Engineer: The target is a DUF2513 domain-containing protein from a Gemmatimonadales bacterium.

Target sequence: MKRDSILLARILKTIEAAPYDFSDTPLDLDLEGYSEDAIAYHVLLLHEAGMITASTHGISDDGRIRPRPIRLTWKGHEYLERTANGMSEEA

Starting nanobody, numbered sequentially like the target: DVQLQASGGGSVQAGGSLRLSCVASQNVQFFLNVGWYRQVPGSQRERVALITSSGIKYAGSVEGRFTISRDNAKNSIYLQMNNLKPEDSAVYYCRAQAIDGYWGQGTQVTVSS

Predicted complex (target, then binder):
């Protein structure tokens, strides 16, 4: 499965826009044009990169472990703030 | 991949107006930021206007004269440029930032006194 720059950006924006109520309840992402497998893989990539925290516990309805995002990390926030200030970094 | 096509440049006298358009091959709301940059020969590209998740930002030299907007239904961003000055003469580029950054082709704006 290839890394998709647009999907990564959409995931980060969705997590940033979501309210946080200190429950650490994972978000359910439904991004038009992307499969559940593609979304889960890119959540895993963002988690590995240290951009987000994610739930890696539990089993999805199809019996597979699916990473689900919780929140942005400090690193994730700094990245988005740099892009919001017109600074850009290549991934 | 992502393609951006800028248009609307041209020649105008000082005090005039121009509207730049940039059409993206993807929905513009899917990017982390979208905006307009400009460059004069011998200088670095400078940010003119940016739409981000935290709001709209303008360069100080264009604030109050330029307005950036987007139309998600048309996959487009715009730059309305009013009260143009000779100092605004440059090649204008649209840019969209996902994780990767994407640039449009330049469109020349020339403001004569």
């Amino acid at each position: 499965m290839k890394r998709d720059s647009i999907l990564l950006a959409r995931i980060l924006k969705t997590i940033e826009a979501a309210p946080y109520d200190f429950s650490d309840t994972p978000l359910d992402l439904d991004l038009e044009g992307y499969s559940e497998d593609a979304i889960a893989y890119h959540v895993l990539l963002l988690h590995e990169a240290g951009m987000i925290t994610a739930s890696t516990h539990g089993i999805s309805d199809d019996g597979r472990i699916r990473p689900r995002p919780i929140r942005l990390t400090w690193k994730g926030h700094e990245y988005l703030e740099r892009t919001a200030n017109g600074m850009s970094e290549e991934a | 991949d992502v393609q951006l096509q800028a248009s609307g440049g041209g020649s105008v006298q000082a005090g005039g107006s121009l509207r730049l358009s940039c059409v993206a091959s993807q929905n513009v709301q899917f990017f982390l930021n979208v905006g307009w940059y400009r460059q004069v020969p011998g200088s670095q590209r400078e940010r003119v206007a940016l739409i981000t998740s935290s709001g709209i930002k303008y360069a100080g030299s264009v604030e109050g004269r330029f307005t950036i907007s987007r139309d998600n239904a048309k996959n487009s961003i715009y730059l309305q440029m009013n009260n143009l000055k000779p100092e605004d003469s440059a090649v204008y580029y649209c840019r969209a930032q996902a994780i990767d950054g994407y640039w449009g082709q330049g469109t020349q704006v020339t403001v004569s006194s």

All structures and binding effects here come from computation, not measurement.

The first step makes Q29W and F30V in the binder's CDR1. Any predicted binding penalty?

Analyst: Yes, a large one, so the starting design remains the running best. Gln29 hydrogen-bonds through its backbone to the target's Lys13, and Phe30 rests against target Arg10. The variant cannot be placed reliably, so either the added bulk or the lost phenyl ring could be responsible.

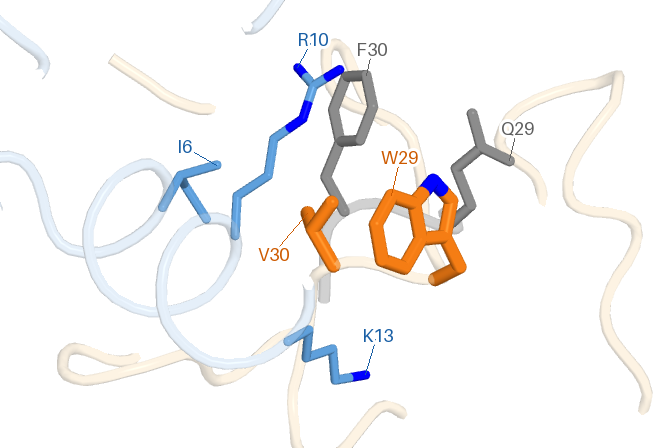
Q29W and F30V near target Ile6, Arg10 and Lys13, with old side chains gray, new ones orange and target residues blue. Here and below, any dashes link polar atoms that lie close in one sampled model; the description keeps to bonds found in a majority of the models.

Engineer: Is the predicted effect of L32V and S54G on affinity positive, negative, or null?

Analyst: Strongly negative, and both are dropped. In CDR1, Leu32 nestles among the target's helical residues Ala9, Lys13, Tyr79, Leu80 and Thr83, while Ser54 in CDR2 touches target Ala84. No dependable complex emerges. Valine may be too short for that pocket, though glycine could also loosen CDR2.

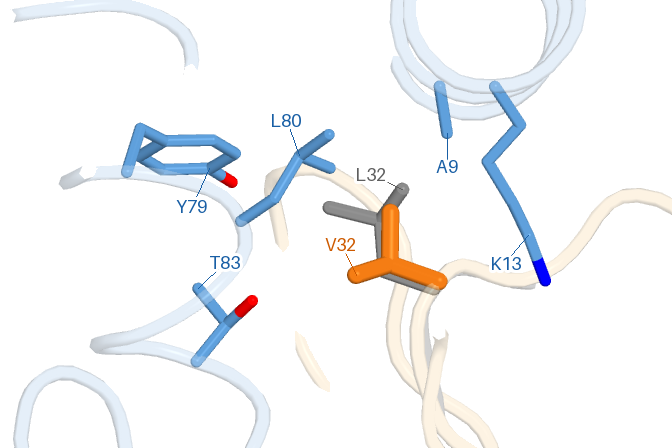
L32V among target Ala9, Lys13, Tyr79, Leu80 and Thr83.

Engineer: What do N33L and A98Y do to modelled binding?

Analyst: Negative, heavily, so neither stays. Asn33 in CDR1 hydrogen-bonds to the backbone of target Thr83, which a leucine side chain cannot do. Ala98 in CDR3 lies against target Ser5 and Ile6, where tyrosine may not fit. The variant's placement is too uncertain to tell.

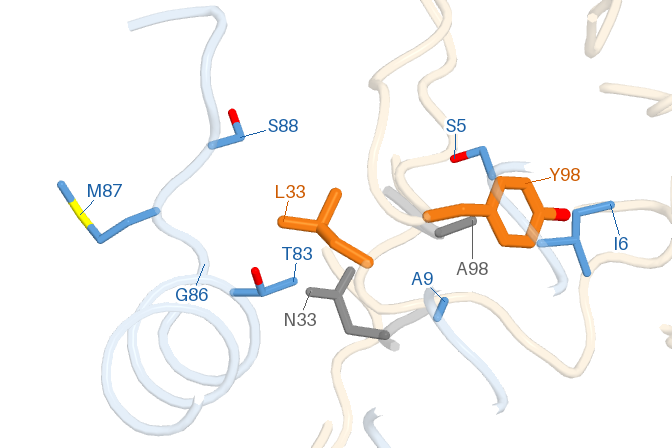
N33L and A98Y with target Ser5, Ile6, Ala9 and Thr83.

Engineer: Do you expect Q29E and F30Y to push affinity up or down?

Analyst: Up, and this becomes the running best. Glu29 keeps the backbone bond to target Lys13, while Tyr30 reaches target Ile6 as well as Arg10. The binder's Lys57 also trades simple contact with target Asn85 for a hydrogen bond. Broader ring contact could help, as could an acid near a basic patch.

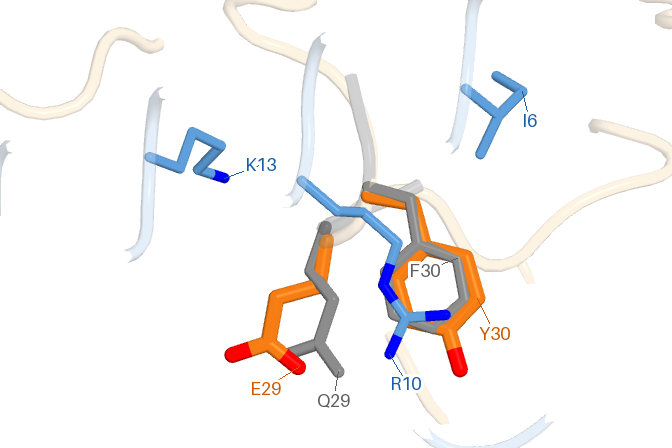
Q29E and F30Y beside target Ile6, Arg10 and Lys13.

Engineer: Tell me whether L50F in CDR2 and Q97L in CDR3 raise, lower, or preserve predicted binding.

Analyst: They lower it, and are set aside. Leu50 touches target Ala84, but Phe50 finds no lasting partner. Gln97 only grazes target Tyr79, Thr83 and Ser88, whereas Leu97 settles against Thr83. The binder's Arg47 even gains a salt bridge to target Glu89, so the contacts don't clearly explain the decline.

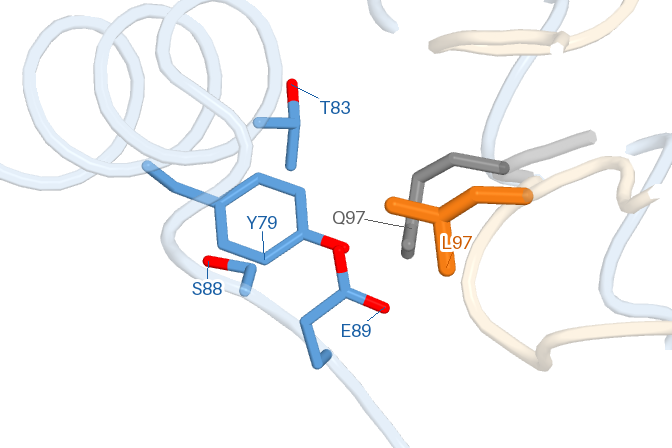
Q97L near target Tyr79, Thr83, Ser88 and Glu89.

Engineer: Any computed penalty from F31D and L32G?

Analyst: Yes, a severe one, leaving the running best unchanged. Phe31 leans on target Ile6 and bonds through its backbone to target Lys13, and Leu32 fills the pocket beside it. No credible binding arrangement results, plausibly because aspartate and glycine strip CDR1 of much of its hydrophobic surface.

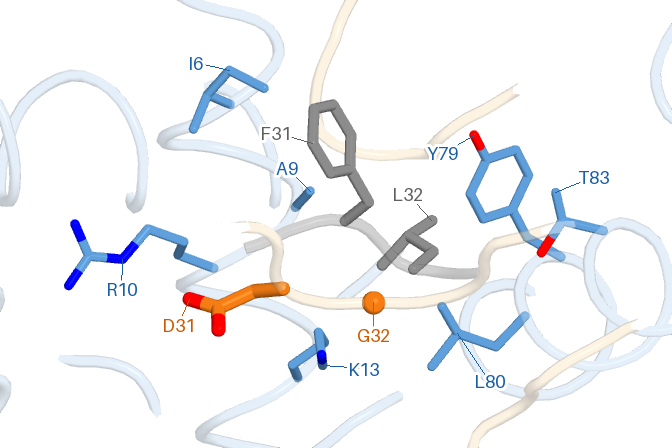
F31D and L32G laid onto the earlier design's pose, near target Ile6, Ala9, Lys13, Tyr79 and Leu80.

Engineer: For L50F with T52S, both in CDR2, is the predicted effect positive, negative, or null?

Analyst: Positive, giving a new running best. Phe50 meets target Gly86, where Leu50 met Ala84. Ser52 keeps threonine's contact with Ala84 and adds a hydrogen bond to its backbone. Elsewhere, binder Gln26 reaches target Ile6, and binder Ile99 reaches target Ala9. L50F lost alongside Q97L, so its company seems to matter; perhaps the smaller serine makes room for the ring.

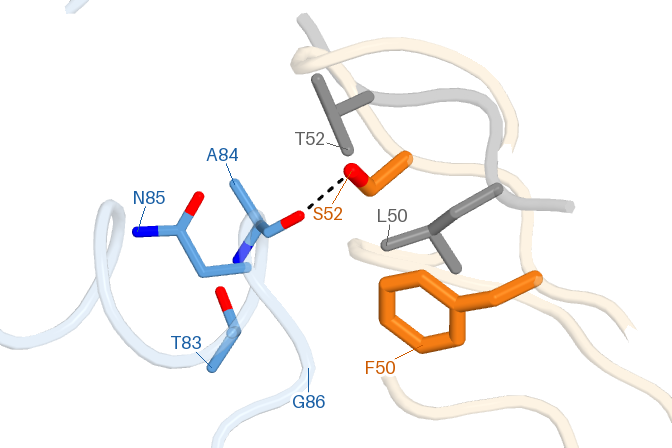
L50F and T52S beside target Thr83, Ala84, Asn85 and Gly86.

Engineer: And F50L with K57E: the expected effect?

Analyst: Negative, so Phe50 and Lys57 stay. Leu50 returns from target Gly86 to Ala84. Lys57 hydrogen-bonds to the backbone of target Asn85, but Glu57 merely brushes that region, and a carboxylate cannot donate to a backbone carbonyl. Binder Ser52 loses its bond too, suggesting that these CDR2 residues support one another.

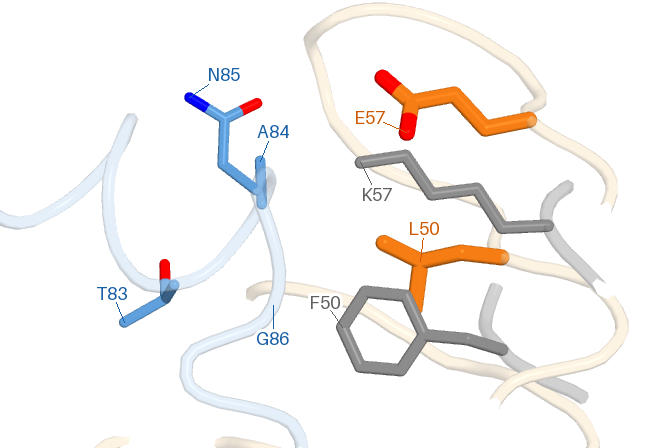
F50L and K57E with target Thr83, Ala84, Asn85 and Gly86.

Engineer: Which way do Y30D and S52T push modelled affinity?

Analyst: Sharply down, and both are discarded. Asp30 still touches target Ile6 and Arg10, and even forms a salt bridge with Arg10. Thr52 retains contact with target Ala84 but loses serine's hydrogen bond. The new charge pair apparently cannot make up for losing the ring, that bond, or both.

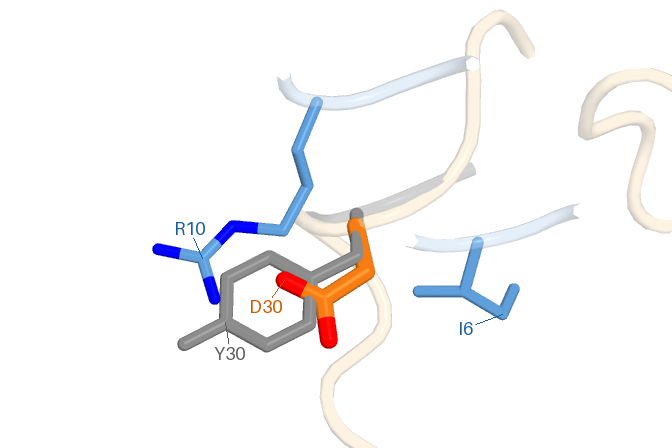
Y30D next to target Ile6 and Arg10.

Engineer: Do F31L and Q97L raise, lower, or preserve predicted binding?

Analyst: They lower it greatly, and neither is kept. Phe31 covers target Ile6, while Gln97 only skims target Tyr79 and Thr83. The variant has no trustworthy position on the target. Leucine may be a poor substitute for the ring, but Q97L also featured in an earlier loss, so the blame is uncertain.

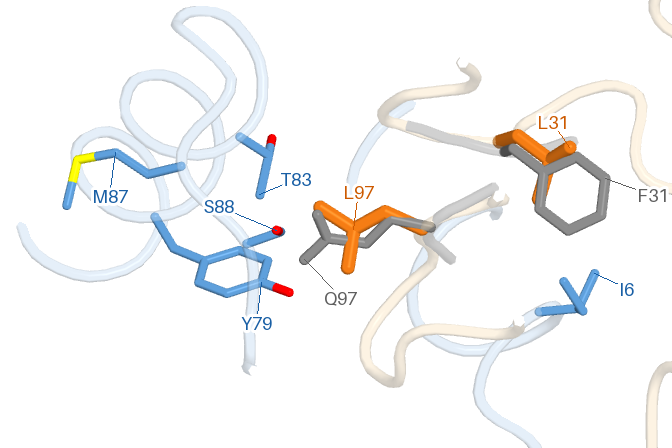
F31L and Q97L near target Ile6, Tyr79, Thr83 and Ser88.

Engineer: Is any penalty predicted for Q97I and I99M in CDR3?

Analyst: None to speak of, and no bonus either, so the running best stands. Ile97 makes firmer contact with target Thr83. Met99 keeps isoleucine's contacts with target Ser5, Leu8, Ala9 and Tyr79, reaches Leu12, and adds a backbone bond to Tyr79. However, binder Glu29 and Phe31 lose their bonds to target Lys13, so gains and losses may cancel.

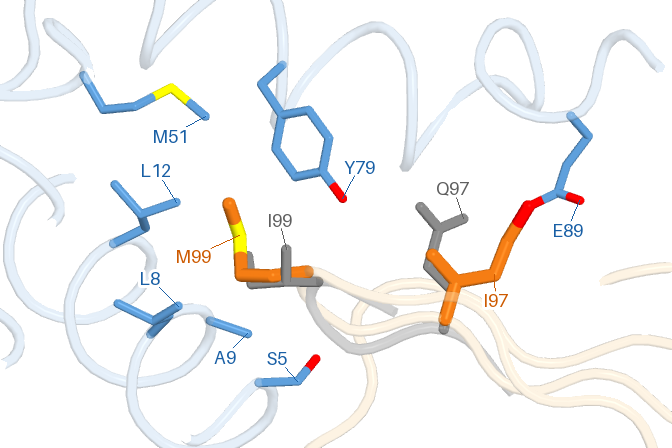
Q97I and I99M with target Ser5, Leu8, Ala9, Leu12 and Tyr79.

Engineer: At the same positions, do Q97Y and I99T compute as positive, negative, or null?

Analyst: Negative, so they go no further. Tyr97 hydrogen-bonds to target Tyr79 and contacts Thr83 and Ser88. But Thr99 retains only target Leu8, and both it and binder Asp100 lose their backbone bonds to target Ser5. A small polar residue probably fills isoleucine's hydrophobic site poorly.

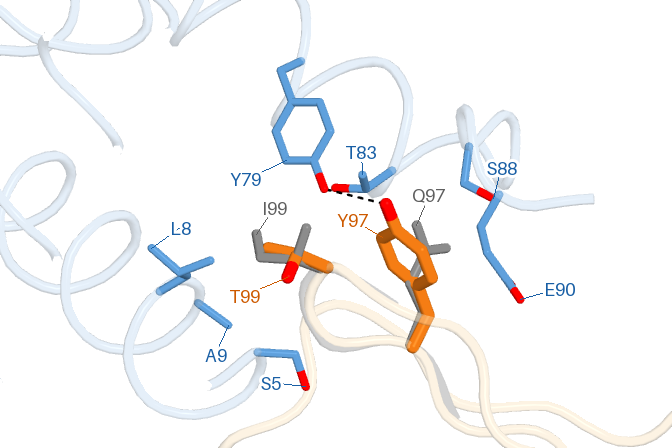
Q97Y and I99T near target Ser5, Leu8, Tyr79, Thr83 and Ser88.

Engineer: A verdict on the predicted effect of E29L and Y102P?

Analyst: Negative, by a wide margin, and both are dropped. Glu29 offers a backbone bond to target Lys13, and Tyr102 in CDR3 hardly reaches target Ser5. Those modest contacts don't explain why no convincing complex forms, although proline could distort the loop.

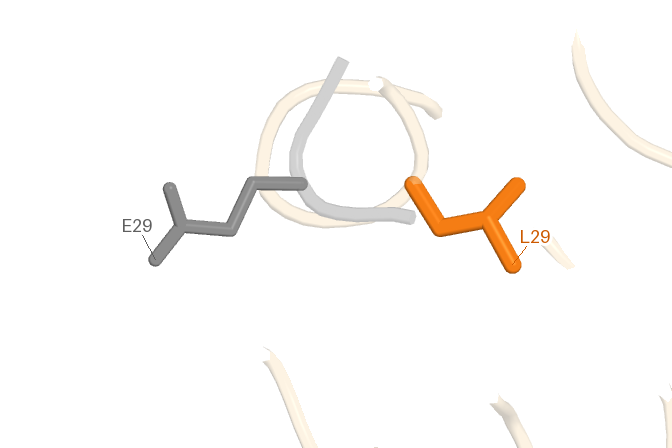
E29L, with no target residue near enough to be drawn.

Engineer: What's your view of L32Q and I99V: expected affinity up or down?

Analyst: Far down, so the running best holds. Leu32 and Ile99 both touch target Ala9 and Tyr79, seemingly forming the hydrophobic center of the interface. Making one polar and shortening the other leaves the binding geometry unresolved. Each Leu32 replacement so far has fared badly, though always with a second edit.

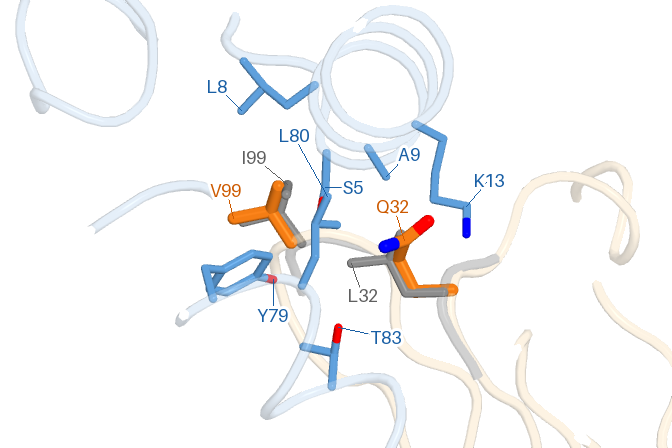
L32Q and I99V among target Ser5, Leu8, Ala9, Lys13, Tyr79 and Leu80.

Engineer: Say whether Y30R and Y102F raise, lower, or preserve modelled binding.

Analyst: They lower it substantially and aren't carried forward. Arg30 still contacts target Ile6 and Arg10, but puts positive charge beside Arg10, and the binder's backbone bonds to target Lys13 disappear. Phe102, like tyrosine, scarcely meets target Ser5. Repulsion is plausible, but aspartate at position 30 also accompanied a large loss, so the missing ring may matter more.

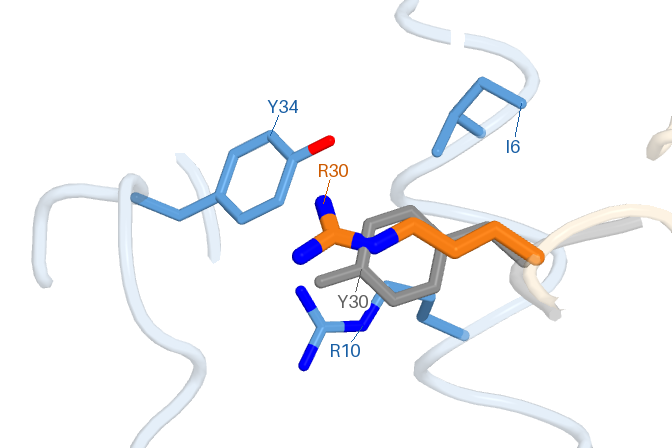
Y30R beside target Ile6, Arg10 and Tyr34.

Engineer: Any predicted penalty from V34M in CDR1 and G101K in CDR3?

Analyst: None; it's a bonus, and the new running best. Neither Val34 nor Met34 holds a contact with the target. Gly101 has none either, but Lys101 hydrogen-bonds to the backbone of target Ser88, and binder Gln97 gains a bond to that serine. The bonds to target Lys13 and binder Ile99's contact with target Ala9 are lost. Holding the Ser88 loop may outweigh that, though methionine could contribute indirectly.

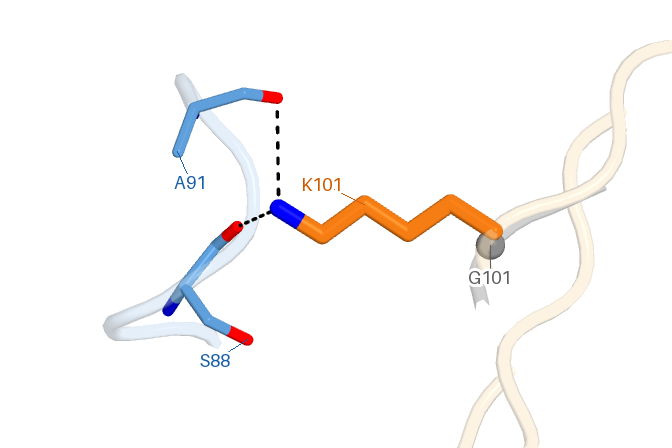
G101K near target Ser88 and Ala91.

Engineer: Is the computed effect of S52G and R95Y positive, negative, or null?

Analyst: Negative, and neither is adopted. Gly52 lacks the hydroxyl for bonding to target Ala84 and nearly loses touch with it. Arg95 in CDR3 lies against target Glu89, whereas Tyr95 just brushes Glu90. Binder Gln97 also loses its bond to target Ser88. New bonds from binder Ser54 and Lys101 apparently don't compensate.

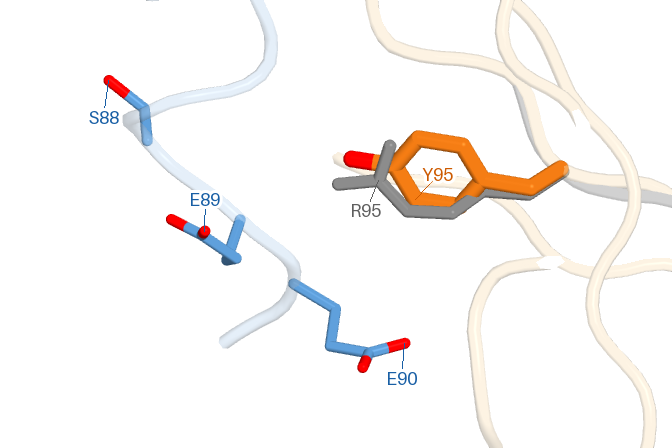
R95Y near target Ser88, Glu89 and Glu90.

Engineer: Which design is best overall?

Analyst: The one carrying Q29E, F30Y, V34M, L50F, T52S and G101K. It is predicted to bind far better than the start, with a confidently modelled interface.

Its sequence: DVQLQASGGGSVQAGGSLRLSCVASQNVEYFLNMGWYRQVPGSQRERVAFISSSGIKYAGSVEGRFTISRDNAKNSIYLQMNNLKPEDSAVYYCRAQAIDKYWGQGTQVTVSS

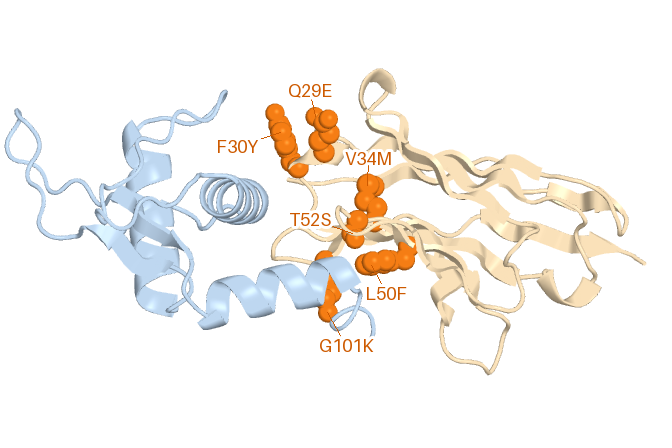
The final complex, with the target pale blue, the binder pale orange and side chains that differ from the start as orange spheres.

Engineer: What does this target want from a binder?

Analyst: The predictions favor hydrophobic coverage of its helices around Ile6, Leu8, Ala9, Tyr79 and Leu80. On the binder, that means aromatic rings at positions 30 and 31, leucine at 32, a small residue at 98, and isoleucine or perhaps methionine at 99.

Along the target's stretch from Thr83 to Glu89, they favor hydrogen-bond donors, many facing its backbone: the binder's Asn33, Ser52, Lys57, Gln97 and Lys101, with Phe50 lying alongside. The target's Glu89 is met by binder Tyr37, Arg47 and Arg95, so positive charge seems to suit that loop.

They disfavor charge of either sign at binder position 30, shorter or polar replacements at 31, 32 and 99, and loss of Ser52 or Lys57. Because the edits come in pairs, these preferences for individual positions remain inferences.